Researcher: The target is bacterial ribosomal RNA large subunit methyltransferase H: MRVEILMVGKYTDKPYRELVDEYLGRCRGRLAVSVVHCRDEAEIRRRIENAERVVALDERGKVLDSMKFAGWISGILRSGLNKLVICLGPSAGLAADIKAAAHEKLALSSFTLNHQLALLVLAEQLYRGLSILAGEPYHKA

The starting binder is a nanobody, numbered sequentially along its chain: QVQLVETGGGLVQPGGSLRLSCTASGFTISNKAMTWYRQAPGKQRELVAVILPGGSVANYTDSVRGRFTISRDNTKNMVYLQMNSLKPEDTAVYYCNVLFSDSWGQGTQVTVSS

Structure prediction before any mutation:
Amino acid sequence: MRVEILMVGKYTDKPYRELVDEYLGRCRGRLAVSVVHCRDEAEIRRRIENAERVVALDERGKVLDSMKFAGWISGILRSGLNKLVICLGPSAGLAADIKAAAHEKLALSSFTLNHQLALLVLAEQLYRGLSILAGEPYHKA
Amino acid sequence: QVQLVETGGGLVQPGGSLRLSCTASGFTISNKAMTWYRQAPGKQRELVAVILPGGSVANYTDSVRGRFTISRDNTKNMVYLQMNSLKPEDTAVYYCNVLFSDSWGQGTQVTVSS
Repeated sequence: MRVEILMVGKYTDKPYRELVDEYLGRCRGRLAVSVVHCRDEAEIRRRIENAERVVALDERGKVLDSMKFAGWISGILRSGLNKLVICLGPSAGLAADIKAAAHEKLALSSFTLNHQLALLVLAEQLYRGLSILAGEPYHKA
Repeated sequence: QVQLVETGGGLVQPGGSLRLSCTASGFTISNKAMTWYRQAPGKQRELVAVILPGGSVANYTDSVRGRFTISRDNTKNMVYLQMNSLKPEDTAVYYCNVLFSDSWGQGTQVTVSS
């Protein structure tokens, strides 16, 4: 199972990039997660056009707490999918047609997050969800 | 030749219903996400609905959610838009397309007028 996180542009702030890489690195062996920095939304459209499963991160999407998010990850891992694509929009949000192409819409938080922080939160929650599923002590709240 | 033909438009009173049909030829829609767009006079073309391959997931623009239903029949190579509770704001030319395609047919006119 592979997860590709698509986002427009690059996160330029080194502390965010390093933390994202750290959390995604911790997922290795259980979930192969990578970030694809797309030039524009046209590249997102090309990558999701024939994708097996697409999730859009949208603040109006379904909000999950960490336990429900772990359950969602469990469902994805049991689904038999080869690849999951997660679209992370720019500050103005994903275009309507990209969101409409998604199989699901999720929100990371009831708060509005900038896109670099949203990427970090997603990376951390993916790792936390895997830890919950494995019964590991990372998740304490 | 690859072609999408929209039919079923017409004049209807507010609160009325219409069903639009889209017939695809020259390609098979079964593995493609299919869309309806509309263009009102003086406005840009806007997304109305998307139905994903397999037909189990459909997404709608907010202004039509709960009133319009997109569906597909892959064996007939057709896409439909059931429009209920029509409002004057729904007056537009309606176009069927493959998601992300920029090739447009002639569309079908829907006019909602008292």

Modeller: Every structure and effect on binding here is computed, so each is a plausible estimate and none is a measurement.

Researcher: What does G55->T in the binder's CDR2 do?

Modeller: It comes out ahead in the prediction and is carried forward. Neither glycine nor threonine has a lasting contact with the target here, so the contacts don't explain the gain.

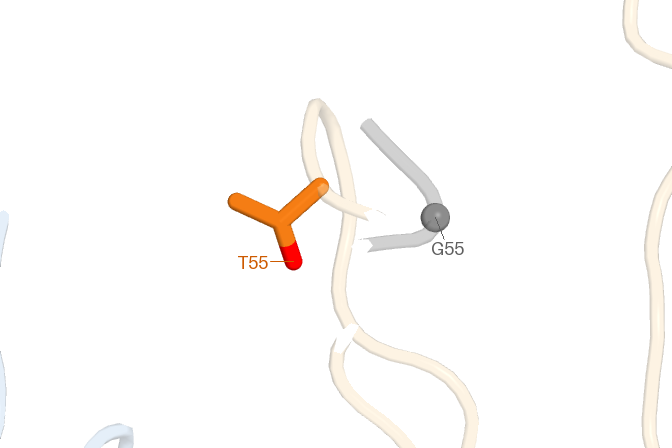
G55->T, with the old side chain gray and the new one orange; target residues, blue in close-ups, are too distant to appear. Throughout, dashed lines are the polar contacts of just the one model drawn; the description keeps to bonds found in a majority of the models.

Researcher: What about V57->I/F100->I, in CDR2 and CDR3?

Modeller: The pair scores far below the best design so far. Binder V57 only grazes target H103, but binder F100 rests against target R45, I48, E49 and D97. The variant has no reliable placement. Losing the broad aromatic ring may be responsible, though this design cannot separate the swaps.

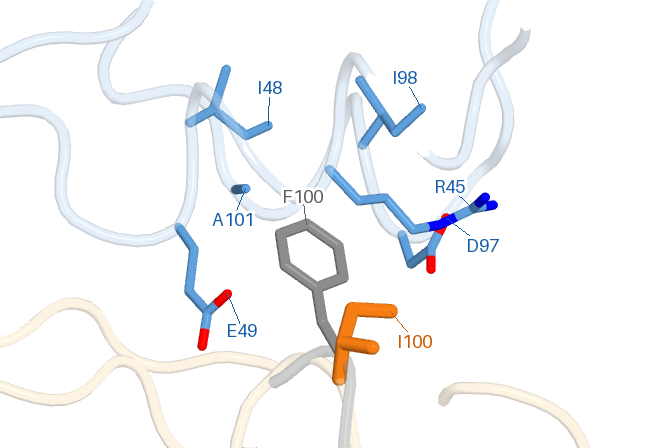
F100->I, overlaid on the earlier pose, near target R45, I48, E49 and D97.

Researcher: And S101->T in CDR3?

Modeller: Predicted affinity is about the same, so serine stays. Neither side chain steadily engages the target. Neighbouring binder F100 picks up a contact with target I98, without evident benefit.

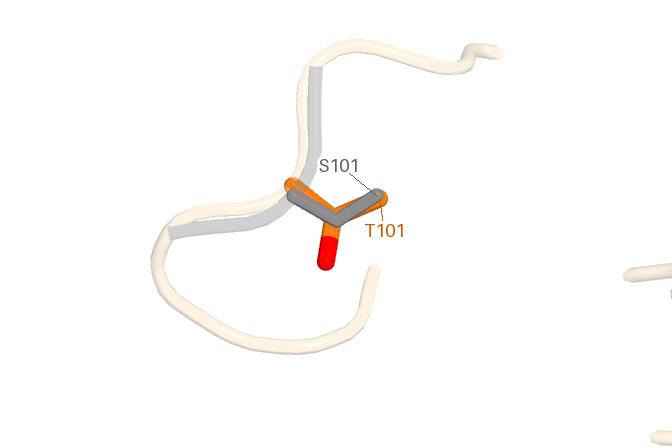
S101->T, with no target residue near enough to draw.

Researcher: How does L99->F in the same loop fare?

Modeller: It is predicted to diminish binding sharply. Binder L99 sits against target A101, and with phenylalanine the binding arrangement becomes uncertain. The rigid ring may be too bulky for that spot.

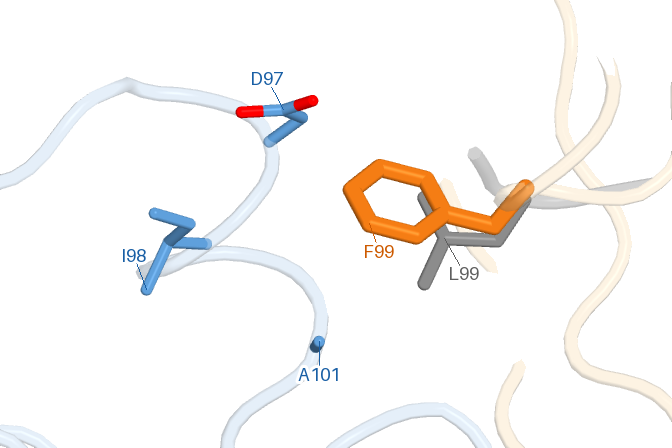
L99->F, overlaid on the earlier pose, beside target D97, I98 and A101.

Researcher: What happens with F100->Y?

Modeller: Predicted affinity is lower. Tyrosine keeps the ring's contacts with target R45, I48, E49 and D97 and adds a hydrogen bond to the D97 backbone. That bond may not repay the cost of taking a hydroxyl out of water.

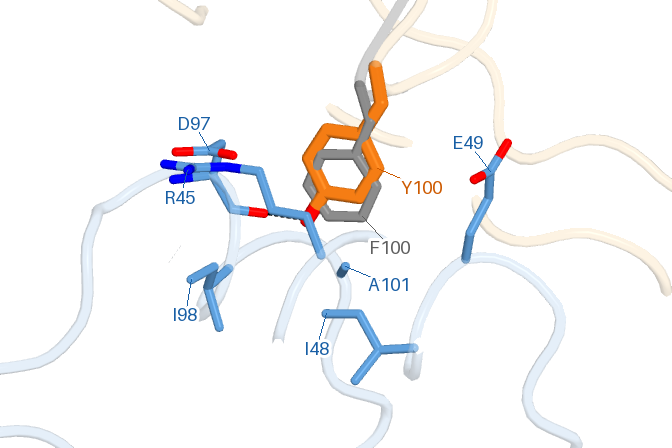
F100->Y among target R45, I48, E49 and D97.

Researcher: And F100->E?

Modeller: That design falls far behind in the prediction, with no convincing bound arrangement. Glutamate removes the ring and would bring a negative charge near target E49 and D97, so lost packing and repulsion are both plausible causes.

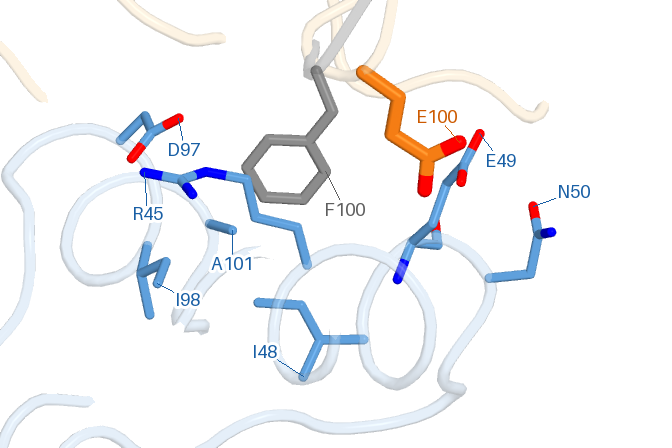
F100->E, overlaid on the earlier pose, near target R45, I48, E49 and D97.

Researcher: Back in CDR2, what does L52->V do?

Modeller: It scores below the best design so far. Valine touches target A101 and H103 just as leucine does, so the contacts alone give no reason. Perhaps the shorter side chain fills the space less snugly.

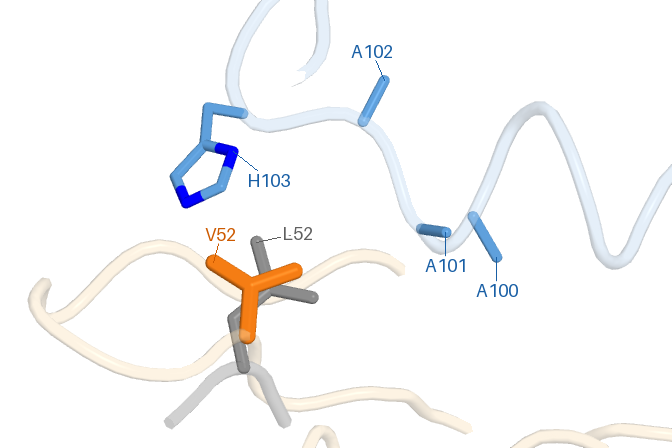
L52->V beside target A100, A101, A102 and H103.

Researcher: What about N59->D/F100->K, across CDR2 and CDR3?

Modeller: Predicted affinity is much lower, and the binder cannot be placed with confidence. Binder N59 lies against target A100 and hydrogen-bonds to the backbone of A100 and A102. Aspartate lacks asparagine's donor group, while lysine lacks the flat face of binder F100. Either loss could matter.

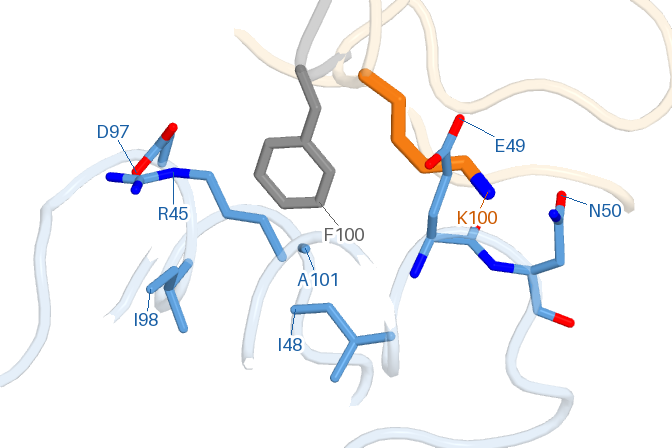
F100->K, overlaid on the earlier pose, near target R45, I48, E49 and D97.

Researcher: How does A33->N/V57->I, in CDR1 and CDR2, turn out?

Modeller: It is predicted to boost binding, and both swaps join T55 in the best design so far. Binder A33 has no stable contact, whereas N33 brushes target E49 and A101. The larger I57 settles against target H103, which valine hardly reaches. Either swap may contribute. Since I57 is tolerated here, F100->I looks the likelier cause of the earlier paired loss.

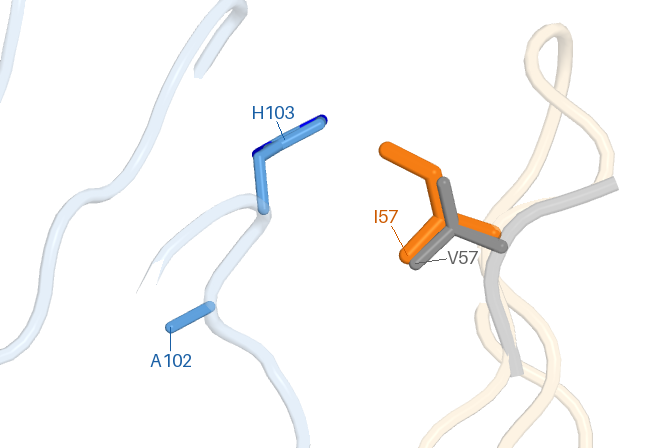
V57->I beside target A102 and H103.

Researcher: And I57->K/N59->R, both in CDR2?

Modeller: This one scores far below the best design so far and has no dependable pose. It replaces both the packing against target H103 and the amide that bonds to the target backbone. Long, positive side chains may fit poorly near target K105, though their separate effects are unresolved here.

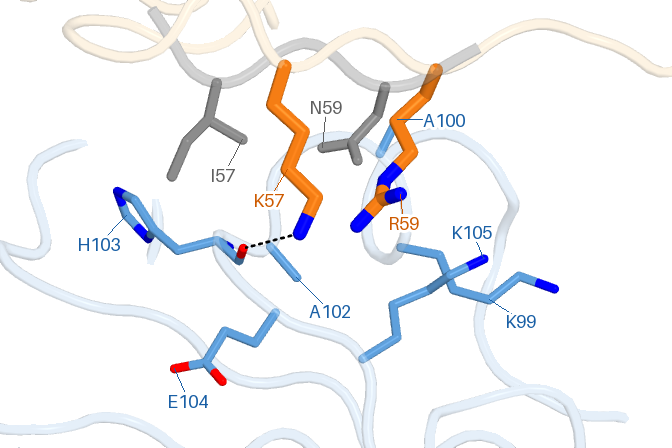
I57->K/N59->R near target A100, A102, H103 and K105.

Researcher: What does V50->Y in CDR2 do?

Modeller: Predicted affinity drops steeply. Binder V50 meets target A100, a compact hydrophobic side chain against a methyl group. With tyrosine no trustworthy complex emerges, possibly because the ring holds the surfaces apart.

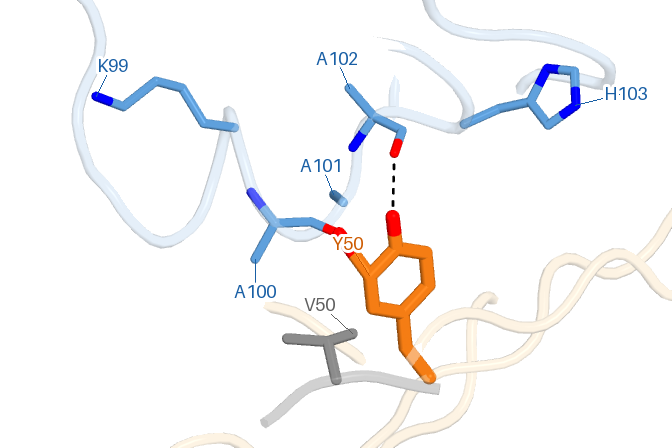
V50->Y near target K99, A100, A101, A102 and H103.

Researcher: What about L99->Q in CDR3?

Modeller: It comes out far behind in the prediction. In the best design so far, binder L99 leans on target D97 and A101. Glutamine keeps the A101 contact but trades packing on D97 for a hydrogen bond to its backbone. Together with the phenylalanine result, this suggests that leucine's shape and nonpolar character both matter.

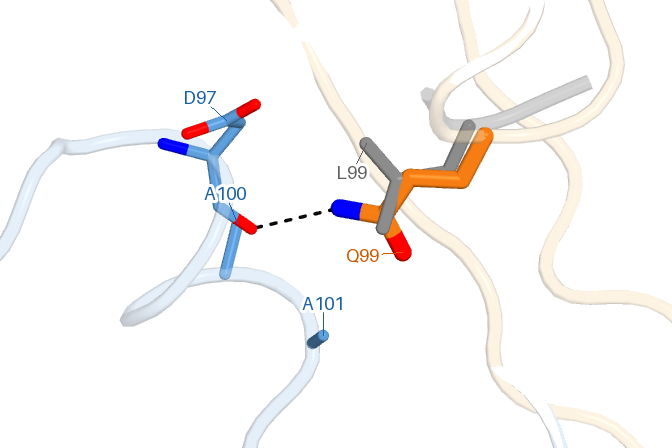
L99->Q beside target D97, A100 and A101.

Researcher: And N33->S in CDR1?

Modeller: The prediction is essentially unchanged, and N33 stays. Serine gives up asparagine's faint touch on target E49 and A101, which suggests that touch is worth little.

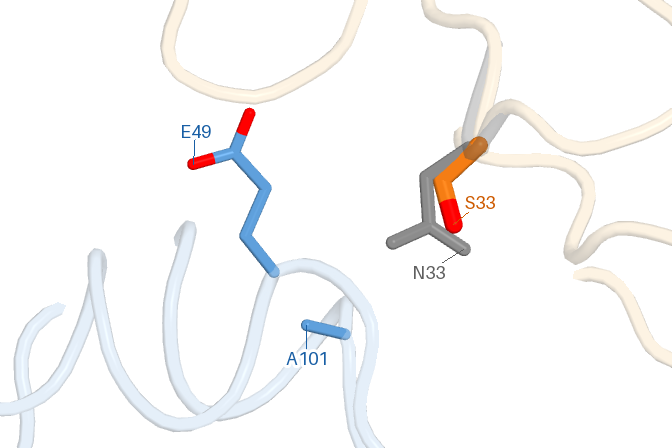
N33->S near target E49 and A101.

Researcher: How does L52->H in CDR2 fare?

Modeller: It is predicted to diminish binding greatly. Histidine still meets target A101 and gains a hydrogen bond to the backbone of target A100, but loses leucine's contact with H103. As valine also falls short, this position seems to suit a nonpolar side chain with leucine's reach.

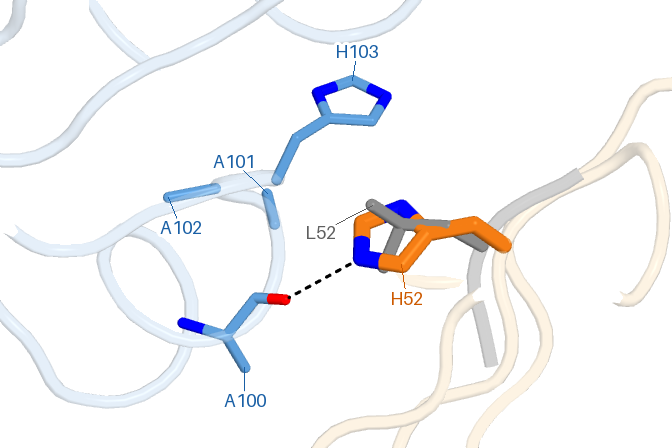
L52->H beside target A100, A101, A102 and H103.

Researcher: What happens with V50->S/L99->S, in CDR2 and CDR3?

Modeller: Predicted affinity is far lower. Binder S50 hydrogen-bonds to the backbone of target A100 in place of valine's packing, and S99 loses leucine's hold on target D97 and A101. Elsewhere, binder L47 gains contact with target A100, and binder F100 with target I98 and A101. These additions apparently cannot replace the hydrophobic surface removed by the pair.

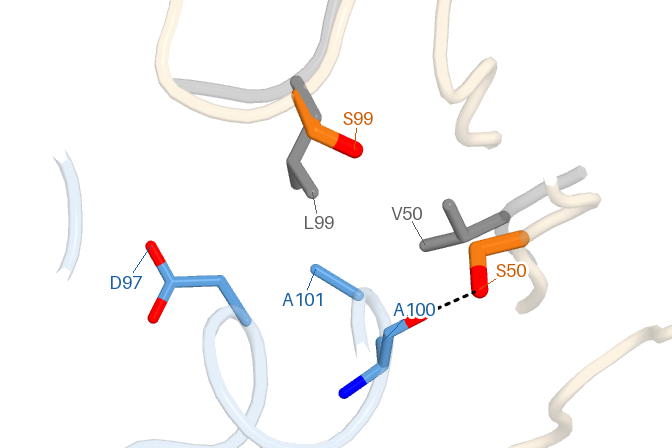
V50->S/L99->S near target D97, A100 and A101.

Researcher: And N59->R alone?

Modeller: It scores far below the best design so far, so this swap is damaging even without K57. Arginine still lies against target A100, but its backbone hydrogen bonds go to A102 and H103 instead of A100 and A102. It also puts a positive charge close to target K105. Repulsion and the altered bonding may both count against it.

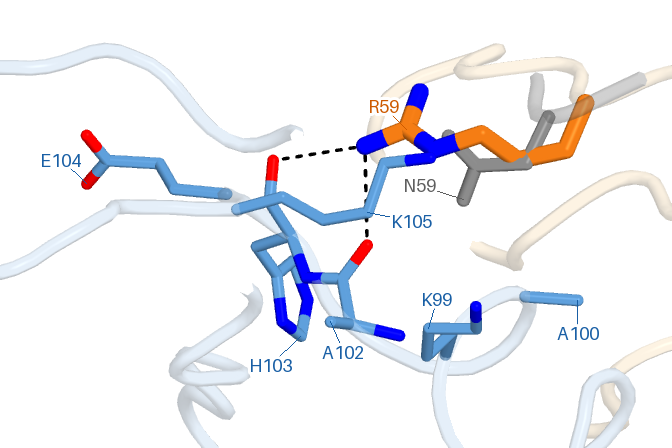
N59->R near target A100, A102, H103 and K105.

Researcher: What does N33->R in CDR1 do?

Modeller: Predicted affinity is higher, and R33 is kept. Where asparagine only skims the target, arginine hydrogen-bonds to the backbone of target I48, E49 and A101 and rests against A101. Its length and donor-rich tip probably let it reach carbonyls that the shorter residues cannot. The gain comes even though binder L52 loses contact with target A101.

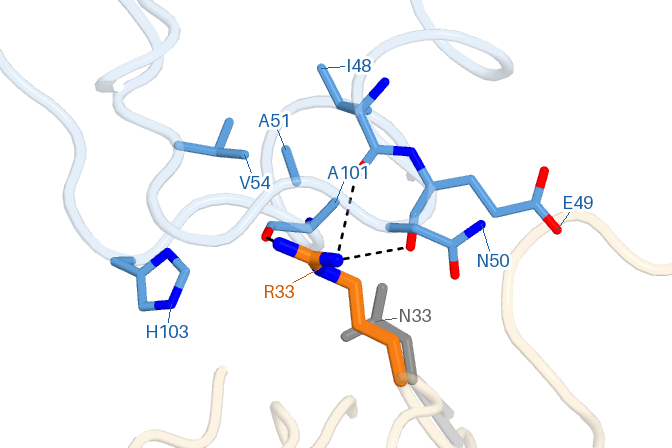
N33->R among target I48, E49, N50, A101 and H103.

Researcher: What about R33->S/I57->K, in CDR1 and CDR2?

Modeller: That design lands far behind in the prediction. Serine loses all of arginine's contacts, while binder K57 still meets target H103 and binder L52 regains target A101. Serine earlier matched asparagine, which arginine beats, so losing R33 probably explains some of the drop. Lysine's share is unknown.

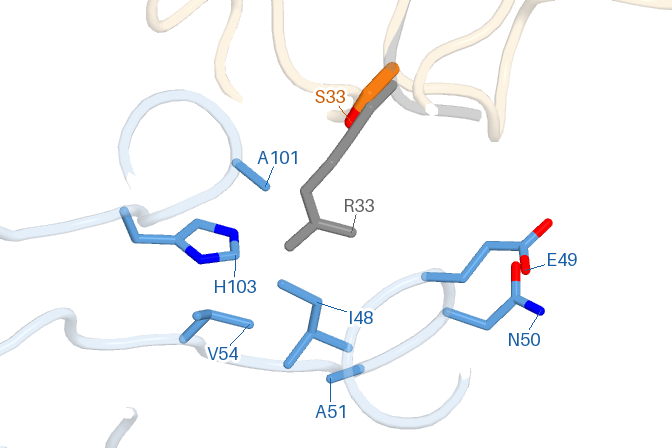
R33->S near target I48, E49, N50, A101 and H103.

Researcher: Which design is best overall?

Modeller: The one carrying A33->R/G55->T/V57->I, which scores far above the start and has a confidently predicted interface: QVQLVETGGGLVQPGGSLRLSCTASGFTISNKRMTWYRQAPGKQRELVAVILPGTSIANYTDSVRGRFTISRDNTKNMVYLQMNSLKPEDTAVYYCNVLFSDSWGQGTQVTVSS

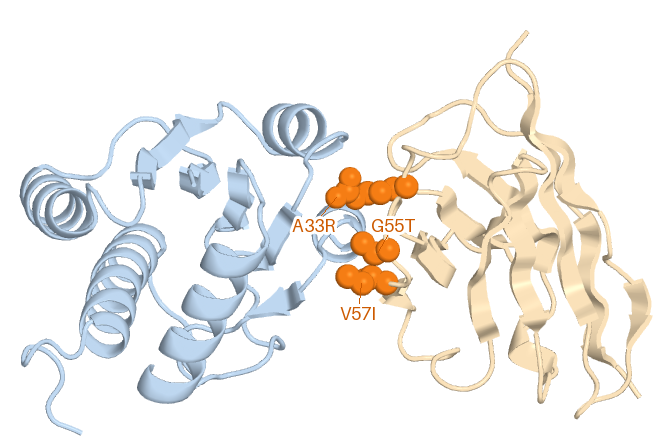
The whole final complex, with the target pale blue, the binder pale orange and the side chains changed by A33->R/G55->T/V57->I as orange spheres.

Researcher: What does this target want from a binder?

Modeller: The predictions favor closely fitted nonpolar side chains over the target's helices and the adjoining loop. Binder F100 spreads its ring across target R45, I48, E49 and D97. Binder V50 and L99 cover target A100 and A101, while binder L52 and I57 meet target H103.

They also favor hydrogen-bond donors that suit the target backbone: a long arginine at binder position 33 and a compact asparagine at 59. In the framework, binder L47 touches target D97 and binder D62 forms a salt bridge with target R60, though no swap tests either. Binder T55 is favored without an evident contact.

The predictions argue against aromatic bulk at binder positions 50 and 99, a shorter side chain at 52, arginine at 59 near target K105, and replacing F100, even with tyrosine. They also discourage turning packing residues polar to gain a hydrogen bond, since the designs that do so at 50, 52, 99 or 100 all come out behind.